The target is a bacterial thiamin/hydroxymethyl pyrimidine-binding YkoF putative domain-containing protein.

Target sequence: MLITAQFSIYPLKVENYGDYVYDTVRIVKSFGLDVTVGPTSSVTYGDSELIFKAFNEVMRQFEGKVHFVFVITLSNACPKP

Starting antibody Fv, numbered sequentially along each chain: VH: EVQLVESGGGLVQPKGSLKLSCAASGFTFSTFSMNWVRQAPGKGLEWVARIRSKVFSSVTYYADSVKDRFTISRDDSQSMLYLQMNNLKTEDTAMYYCVRSLFNYWGQGTSVTVSS VL: DIQMTQSPASLSASVGETVTITCRASGNIRGDLAWFQQKQGKSPQLLVYNADTLADGVPSRFSGSGSGTQYSLKINSLQPEDFGSYYCQHTLYEPYTFGGGTKLEIK

Modelled complex:
Amino acid sequence: MLITAQFSIYPLKVENYGDYVYDTVRIVKSFGLDVTVGPTSSVTYGDSELIFKAFNEVMRQFEGKVHFVFVITLSNACPKP
Amino acid sequence: EVQLVESGGGLVQPKGSLKLSCAASGFTFSTFSMNWVRQAPGKGLEWVARIRSKVFSSVTYYADSVKDRFTISRDDSQSMLYLQMNNLKTEDTAMYYCVRSLFNYWGQGTSVTVSS
Amino acid sequence: DIQMTQSPASLSASVGETVTITCRASGNIRGDLAWFQQKQGKSPQLLVYNADTLADGVPSRFSGSGSGTQYSLKINSLQPEDFGSYYCQHTLYEPYTFGGGTKLEIK
């Protein structure tokens, strides 16, 4: 199904926080998903199966490297311009 | 299977116009950013333009070399990408590729020749 | 705008050799780098994305590496099908510029 996902990642106990935030966006984009980066979170839109695959890959790449909080808000409301 | 099929290329005189089309299938076209990339004969690849999905207001971006002469557009109901090319120059002679972000799917290209 | 400088412009090698192609960005592209192969008369094909991740179906003799402004594509044990042109591209922000290309020819 088509969804909008707002997401942000909060790496814990690291000094290079921004690198993990950037890497999260880069990984989601690599699935072909379009992403808008905001000041506190990012937004993507697409098929829910593809979006969940992208989020799972983010978690997989950070597993064993950093503890994190990954905040995800999903909506099935049809986006308007 | 993702497919991108370009059409509309041909021979055109300088200062002329041409509209390229790309038919997309095998994916949800409306949710993907789309690009045009060109390659002059015997030369490298040049990114030309991008259009974002409708949820991001279909924002467009252009290479400086084509800005104000080329217009990228999309029709999500028909899964079509377009490139309107106006005021064509001989340096616009190239193979034009339709490309899905992030550049993992390319069409076969359509050839544009701008010659007197 | 970020410019991509690719070297060498051309390279001759024999089957079984190992070659490396390099790409330098004029600014930090944070690993938003892809490598493409283009065989004569064909569309480009994605080999590597995110600097070091192989695209589906790409043989393991290809590998990408690098960070910041410097990136490399390595091809181990060249095969006859590997000859053609190679391009790097960044996708950090528009324009999504390509390197000038490397023509890999059989010696």

All complexes described here are computer models, and the binding outcomes are predictions drawn from them, not measurements.

The first round makes light-chain L92Y in CDR-L3, where the leucine rests against the target's Tyr22. Affinity is expected to stay about the same, and the starting design remains the current lead. The tyrosine meets the same ring, and the backbone of light-chain Arg30 gains a hydrogen bond to target Arg26. Either hydrophobic side chain appears to cover Tyr22 adequately.

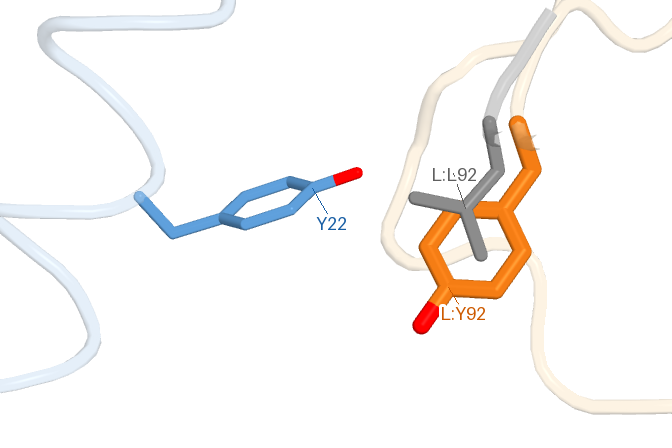
Light-chain L92Y beside target Tyr22, with the old side chain gray, the new one orange and target residues blue. Only one of the repeated predictions is pictured each time, with dashes for its possible hydrogen bonds; the text counts only contacts that most of the models share.

Heavy-chain T31I alters a CDR-H1 threonine that lies against the target's strand residues Leu2, Tyr45 and Gly46. The mutation is expected to reduce affinity and is dropped. The variant cannot be placed reliably, so its contacts are unknown. Isoleucine keeps threonine's branching but is larger and has no hydroxyl, which may suit this spot poorly.

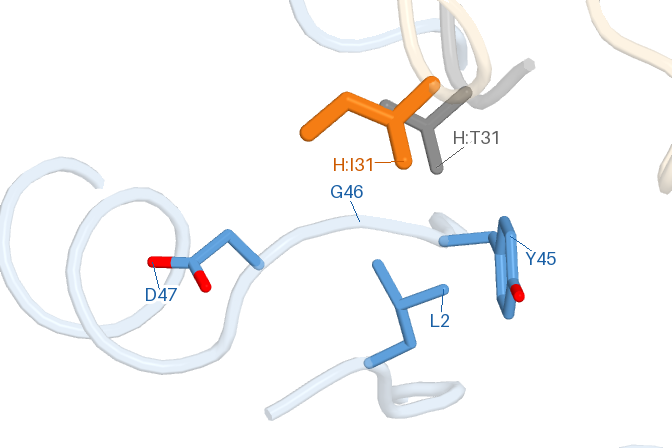
Heavy-chain T31I with target Leu2, Tyr45, Gly46 and Asp47.

In CDR-H3, heavy-chain L102I rearranges a side chain that touches target Lys29. No appreciable change in affinity is expected, so leucine stays. Isoleucine contacts the target's Ser30 and Gly32 instead, heavy-chain Ser101 settles against that glycine, and light-chain Asp32 forms a salt bridge with target Arg26. These shifts seem to bring no net benefit.

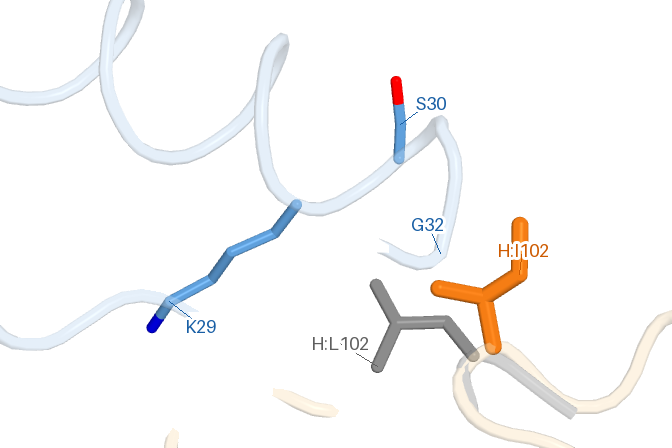
Heavy-chain L102I with target Lys29, Ser30 and Gly32.

Next door, heavy-chain S101G removes a side chain that only grazes target Gly32. This is expected to reduce affinity sharply and is rejected. No dependable model of the complex emerges, and so slight a contact does not explain the loss. Glycine may give CDR-H3 too much freedom to hold its shape.

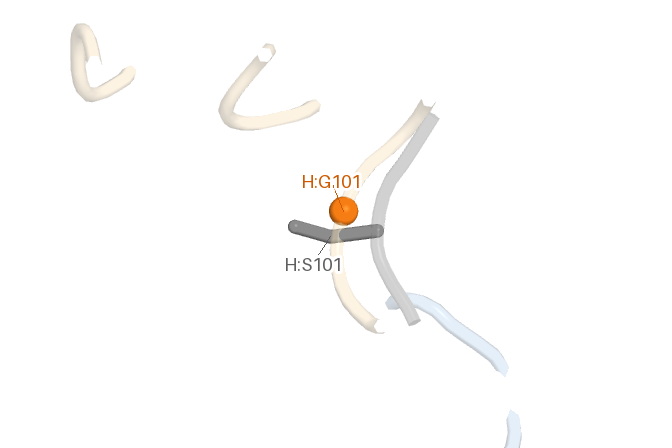
Heavy-chain S101G, with no target residue near enough to be drawn.

Light-chain R30M replaces a CDR-L1 arginine that lies along target Tyr22. A large reduction in affinity is expected, and arginine is retained. The variant's position on the target is uncertain. Methionine offers a long, flexible chain but no charge, so the guanidinium group probably matters, perhaps through its attraction to the aromatic ring or to nearby target Asp19.

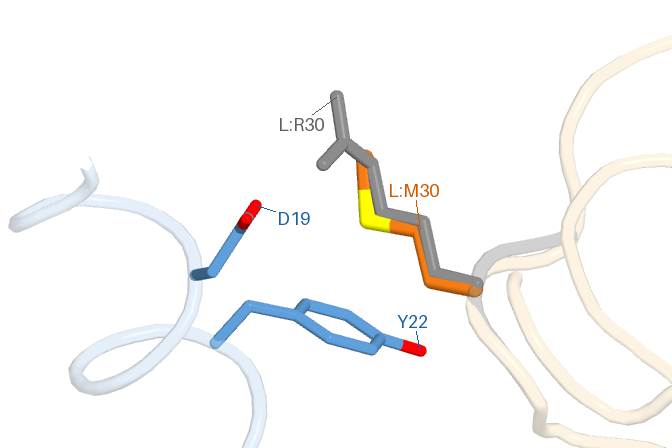
Light-chain R30M, overlaid on the earlier design's pose, with target Asp19 and Tyr22.

The following round makes light-chain G31K, at a glycine just within reach of target Arg26. The mutation is expected to enhance affinity, and this variant becomes the current lead. Lysine itself only brushes Arg26, but the backbone of light-chain Arg30 and light-chain Asn50 both gain hydrogen bonds to it. Since lysine and arginine carry like charges, the benefit is probably indirect: replacing glycine may steady CDR-L1 and position the surrounding groups.

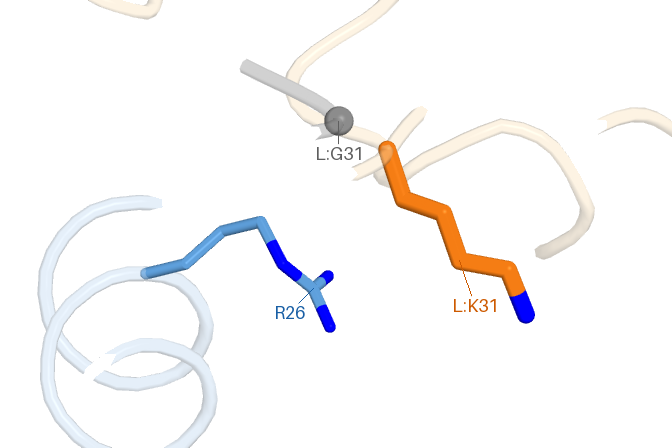
Light-chain G31K beside target Arg26.

Heavy-chain F56Y adds a hydroxyl to a CDR-H2 ring that sits against target Asp34, Thr36, Val43 and Thr44. Expected to reduce affinity, it is set aside. Tyrosine hydrogen-bonds to the backbones of Asp34 and Val43, but of the four packing partners it keeps only Asp34. The new bonds apparently do not repay the loss of a broad, snug fit.

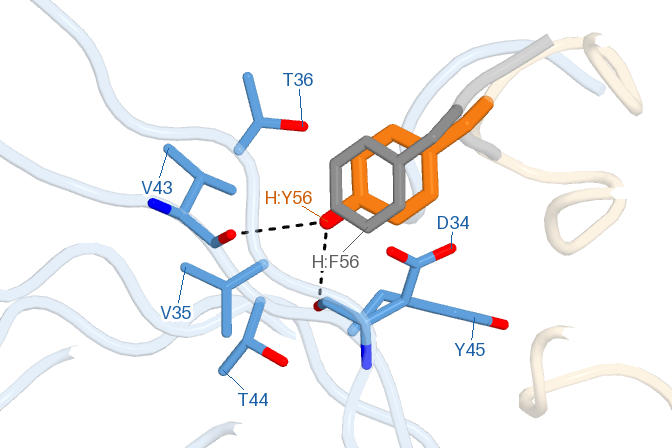
Heavy-chain F56Y with target Asp34, Val35, Thr36, Val43, Thr44 and Tyr45.

In the same loop, heavy-chain S53K changes a serine that hydrogen-bonds to target Asp34 through both backbone and side chain. Affinity is expected to fall steeply, and the current lead stands. The model yields no trustworthy placement. Although lysine complements aspartate in charge, it is probably too long for a site where a small hydroxyl reaches its partner directly.

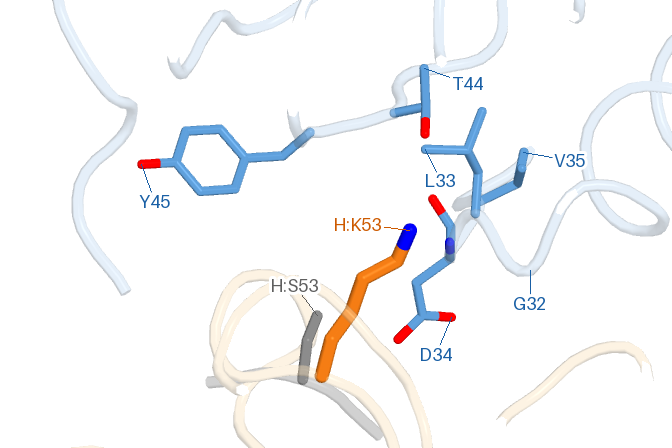
Heavy-chain S53K, overlaid on the earlier design's pose, with target Gly32, Leu33, Asp34, Val35, Thr44 and Tyr45.

Heavy-chain S53D puts a short acidic side chain in place of the same partner of target Asp34. It too is expected to reduce affinity greatly and is discarded. The binding arrangement is again unresolved, though two adjacent carboxylates would likely repel. With both charges disfavored, the position seems to need a small, neutral hydrogen-bond donor.

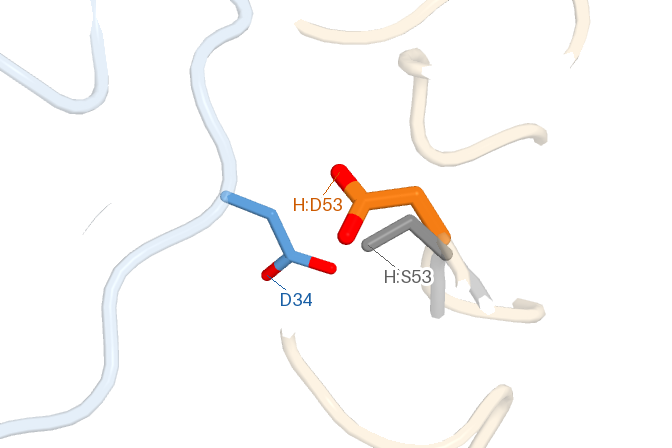
Heavy-chain S53D, overlaid on the earlier design's pose, with target Asp34.

Heavy-chain L102A shortens the CDR-H3 leucine that contacts target Lys29. Here the change is expected to enhance affinity, and it joins light-chain G31K in the current lead. Alanine rests on target Ser30, while heavy-chain Ser101 now lies against target Gly32 and hydrogen-bonds to its backbone. Isoleucine produced similar packing without that bond or any clear gain, which suggests that less bulk lets the loop seat more closely at the end of the target's helix.

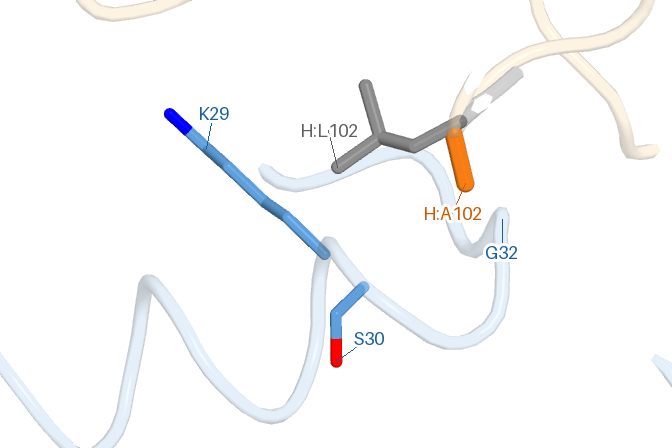
Heavy-chain L102A with target Lys29, Ser30 and Gly32.

Light-chain K31G restores the original glycine in place of the lysine, which in the current lead leans on target Arg26. The reversal is expected to reduce affinity, so lysine is kept. Glycine makes only marginal contact, and light-chain Asn50 loses its hydrogen bond to target Ser30. Lysine is thus favored with either leucine or alanine at heavy-chain position 102, plausibly because it supports its neighbors' contacts.

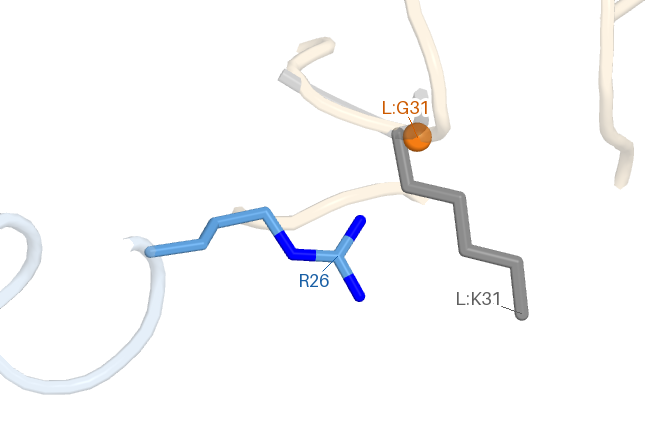
Light-chain K31G beside target Arg26.

Heavy-chain F56D exchanges the ring covering target Asp34, Thr36, Val43 and Thr44 for a carboxylate. A reduction in affinity is expected, and phenylalanine stays. The new aspartate hydrogen-bonds to Thr36, and heavy-chain Ser33 gains a bond to Asp34, but the ring's packing is gone and two negative charges now sit close together. As with tyrosine, polar contacts seem a poor substitute for the nonpolar fit.

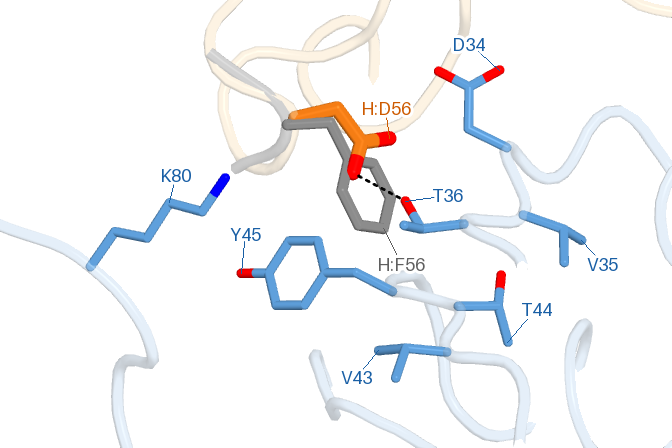
Heavy-chain F56D with target Asp34, Val35, Thr36, Val43, Thr44, Tyr45 and Lys80.

Heavy-chain R52T replaces a CDR-H2 arginine that lies against target Asp34, forms a salt bridge with it, and hydrogen-bonds to target Thr36 and the Val35 backbone. The mutation is expected to reduce affinity and is not adopted. Threonine scarcely reaches Asp34. Heavy-chain Ser33 picks up a hydrogen bond to that aspartate, and heavy-chain Phe56 trades target Val43 for Val35. Neither adjustment appears to replace a long, charged side chain that ties down three consecutive loop residues.

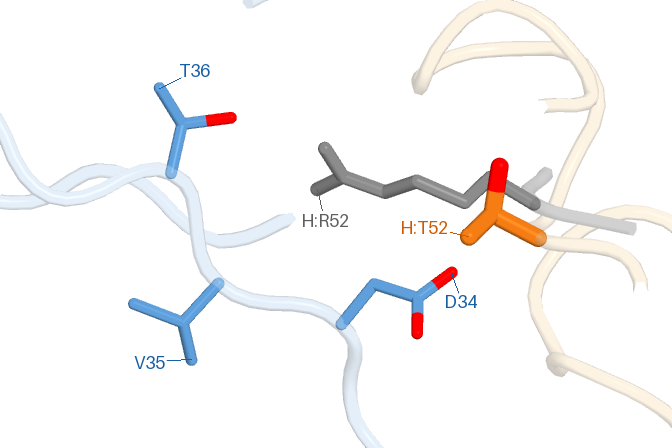
Heavy-chain R52T with target Asp34, Val35 and Thr36.

Back in CDR-L1, light-chain D32S alters an aspartate that hydrogen-bonds to target Tyr22 and sits against target Arg26. The expected reduction in affinity is large, leaving the current lead unchanged. Serine loses the bond to Tyr22 and hardly meets Arg26. It likely lacks both the reach and the negative charge that suit aspartate to this pair of helix residues.

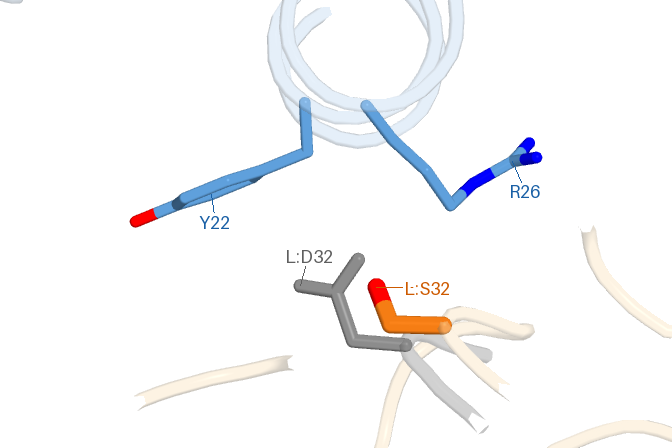
Light-chain D32S with target Tyr22 and Arg26.

Heavy-chain T28G removes a CDR-H1 side chain that touches target Leu2. Affinity is expected to be essentially unchanged, and the mutation is not carried forward. Glycine has no lasting contact with the target, implying that the threonine's contact contributes little.

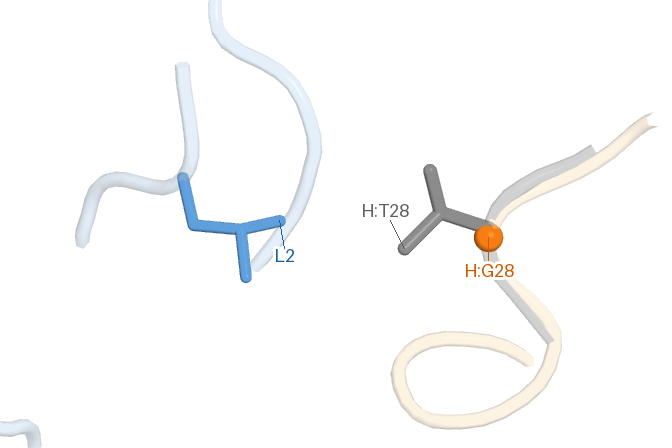
Heavy-chain T28G beside target Leu2.

Heavy-chain F32W enlarges a CDR-H1 ring that rests on target Gly32 and Leu50. This is expected to reduce affinity, so phenylalanine remains. Tryptophan keeps both partners, but the contacts around it change. Heavy-chain Thr31 gains target Leu2 and loses Gly46, heavy-chain Thr28 leaves Leu2, and the backbone of heavy-chain Ser53 loses its hydrogen bond to target Asp34. The larger ring probably nudges both loops out of position.

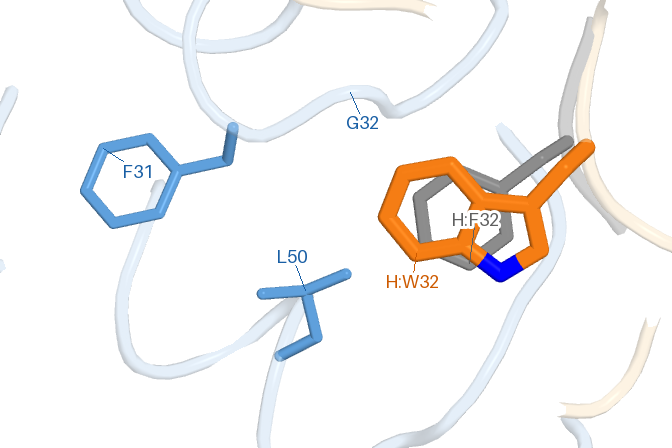
Heavy-chain F32W with target Phe31, Gly32 and Leu50.

Heavy-chain V55M lengthens a CDR-H2 side chain that lies on target Tyr45. The expected affinity is much as before, and valine is retained. Methionine keeps that contact and also reaches Pro81 at the end of the target chain, a possibly mobile residue that seems to offer little extra grip.

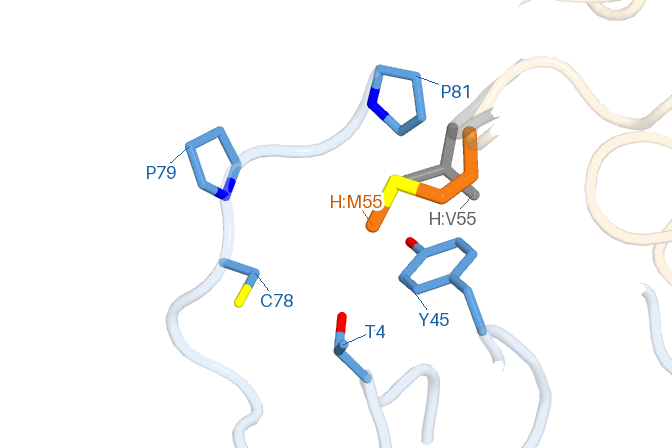
Heavy-chain V55M with target Thr4, Tyr45, Cys78, Pro79 and Pro81.

The best design overall carries light-chain G31K and heavy-chain L102A. Together they are expected to enhance affinity greatly over the starting antibody, although confidence in the modeled interface is only moderate.

Final sequence: VH: EVQLVESGGGLVQPKGSLKLSCAASGFTFSTFSMNWVRQAPGKGLEWVARIRSKVFSSVTYYADSVKDRFTISRDDSQSMLYLQMNNLKTEDTAMYYCVRSAFNYWGQGTSVTVSS VL: DIQMTQSPASLSASVGETVTITCRASGNIRKDLAWFQQKQGKSPQLLVYNADTLADGVPSRFSGSGSGTQYSLKINSLQPEDFGSYYCQHTLYEPYTFGGGTKLEIK

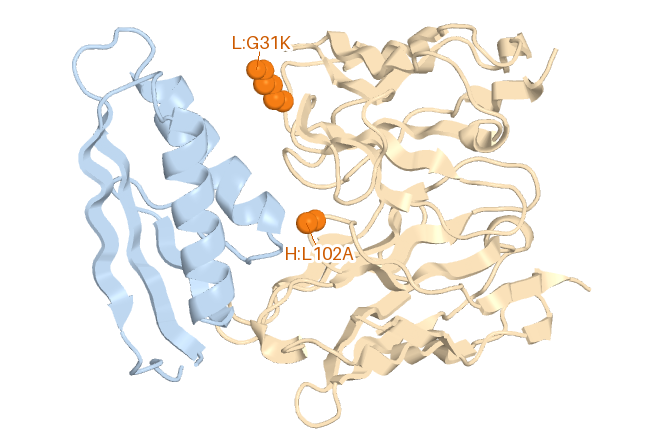
The final complex, with the target pale blue, the binder pale orange and the side chains that differ from the start as orange spheres.

The predictions favor a binder that holds two neighboring features of this target. One is the loop around Asp34, where they call for a long cationic side chain at heavy-chain Arg52, a small neutral donor at Ser53 and an unsubstituted aromatic ring at Phe56. Heavy-chain Arg50 supplies a further salt bridge, though it was not varied. The other is the helix bearing Asp19, Tyr22, Arg26 and Ser30. It favors a positive charge at light-chain Arg30, which pairs with Asp19 in the final model, lysine over glycine at light-chain position 31, and a carboxylate at light-chain Asp32.

Between these features, near target Ser30 and Gly32, the models prefer compact heavy-chain residues: serine at 101, alanine at 102 and phenylalanine rather than tryptophan at 32. Heavy-chain positions 28 and 55 and light-chain position 92 tolerate the substitutions tried, with no expected gain. The predictions argue against acidic groups beside target Asp34, lysine or isoleucine in place of heavy-chain Ser53 or Thr31 respectively, glycine at heavy-chain position 101, and giving up the packing of heavy-chain Phe56 for extra hydrogen bonds.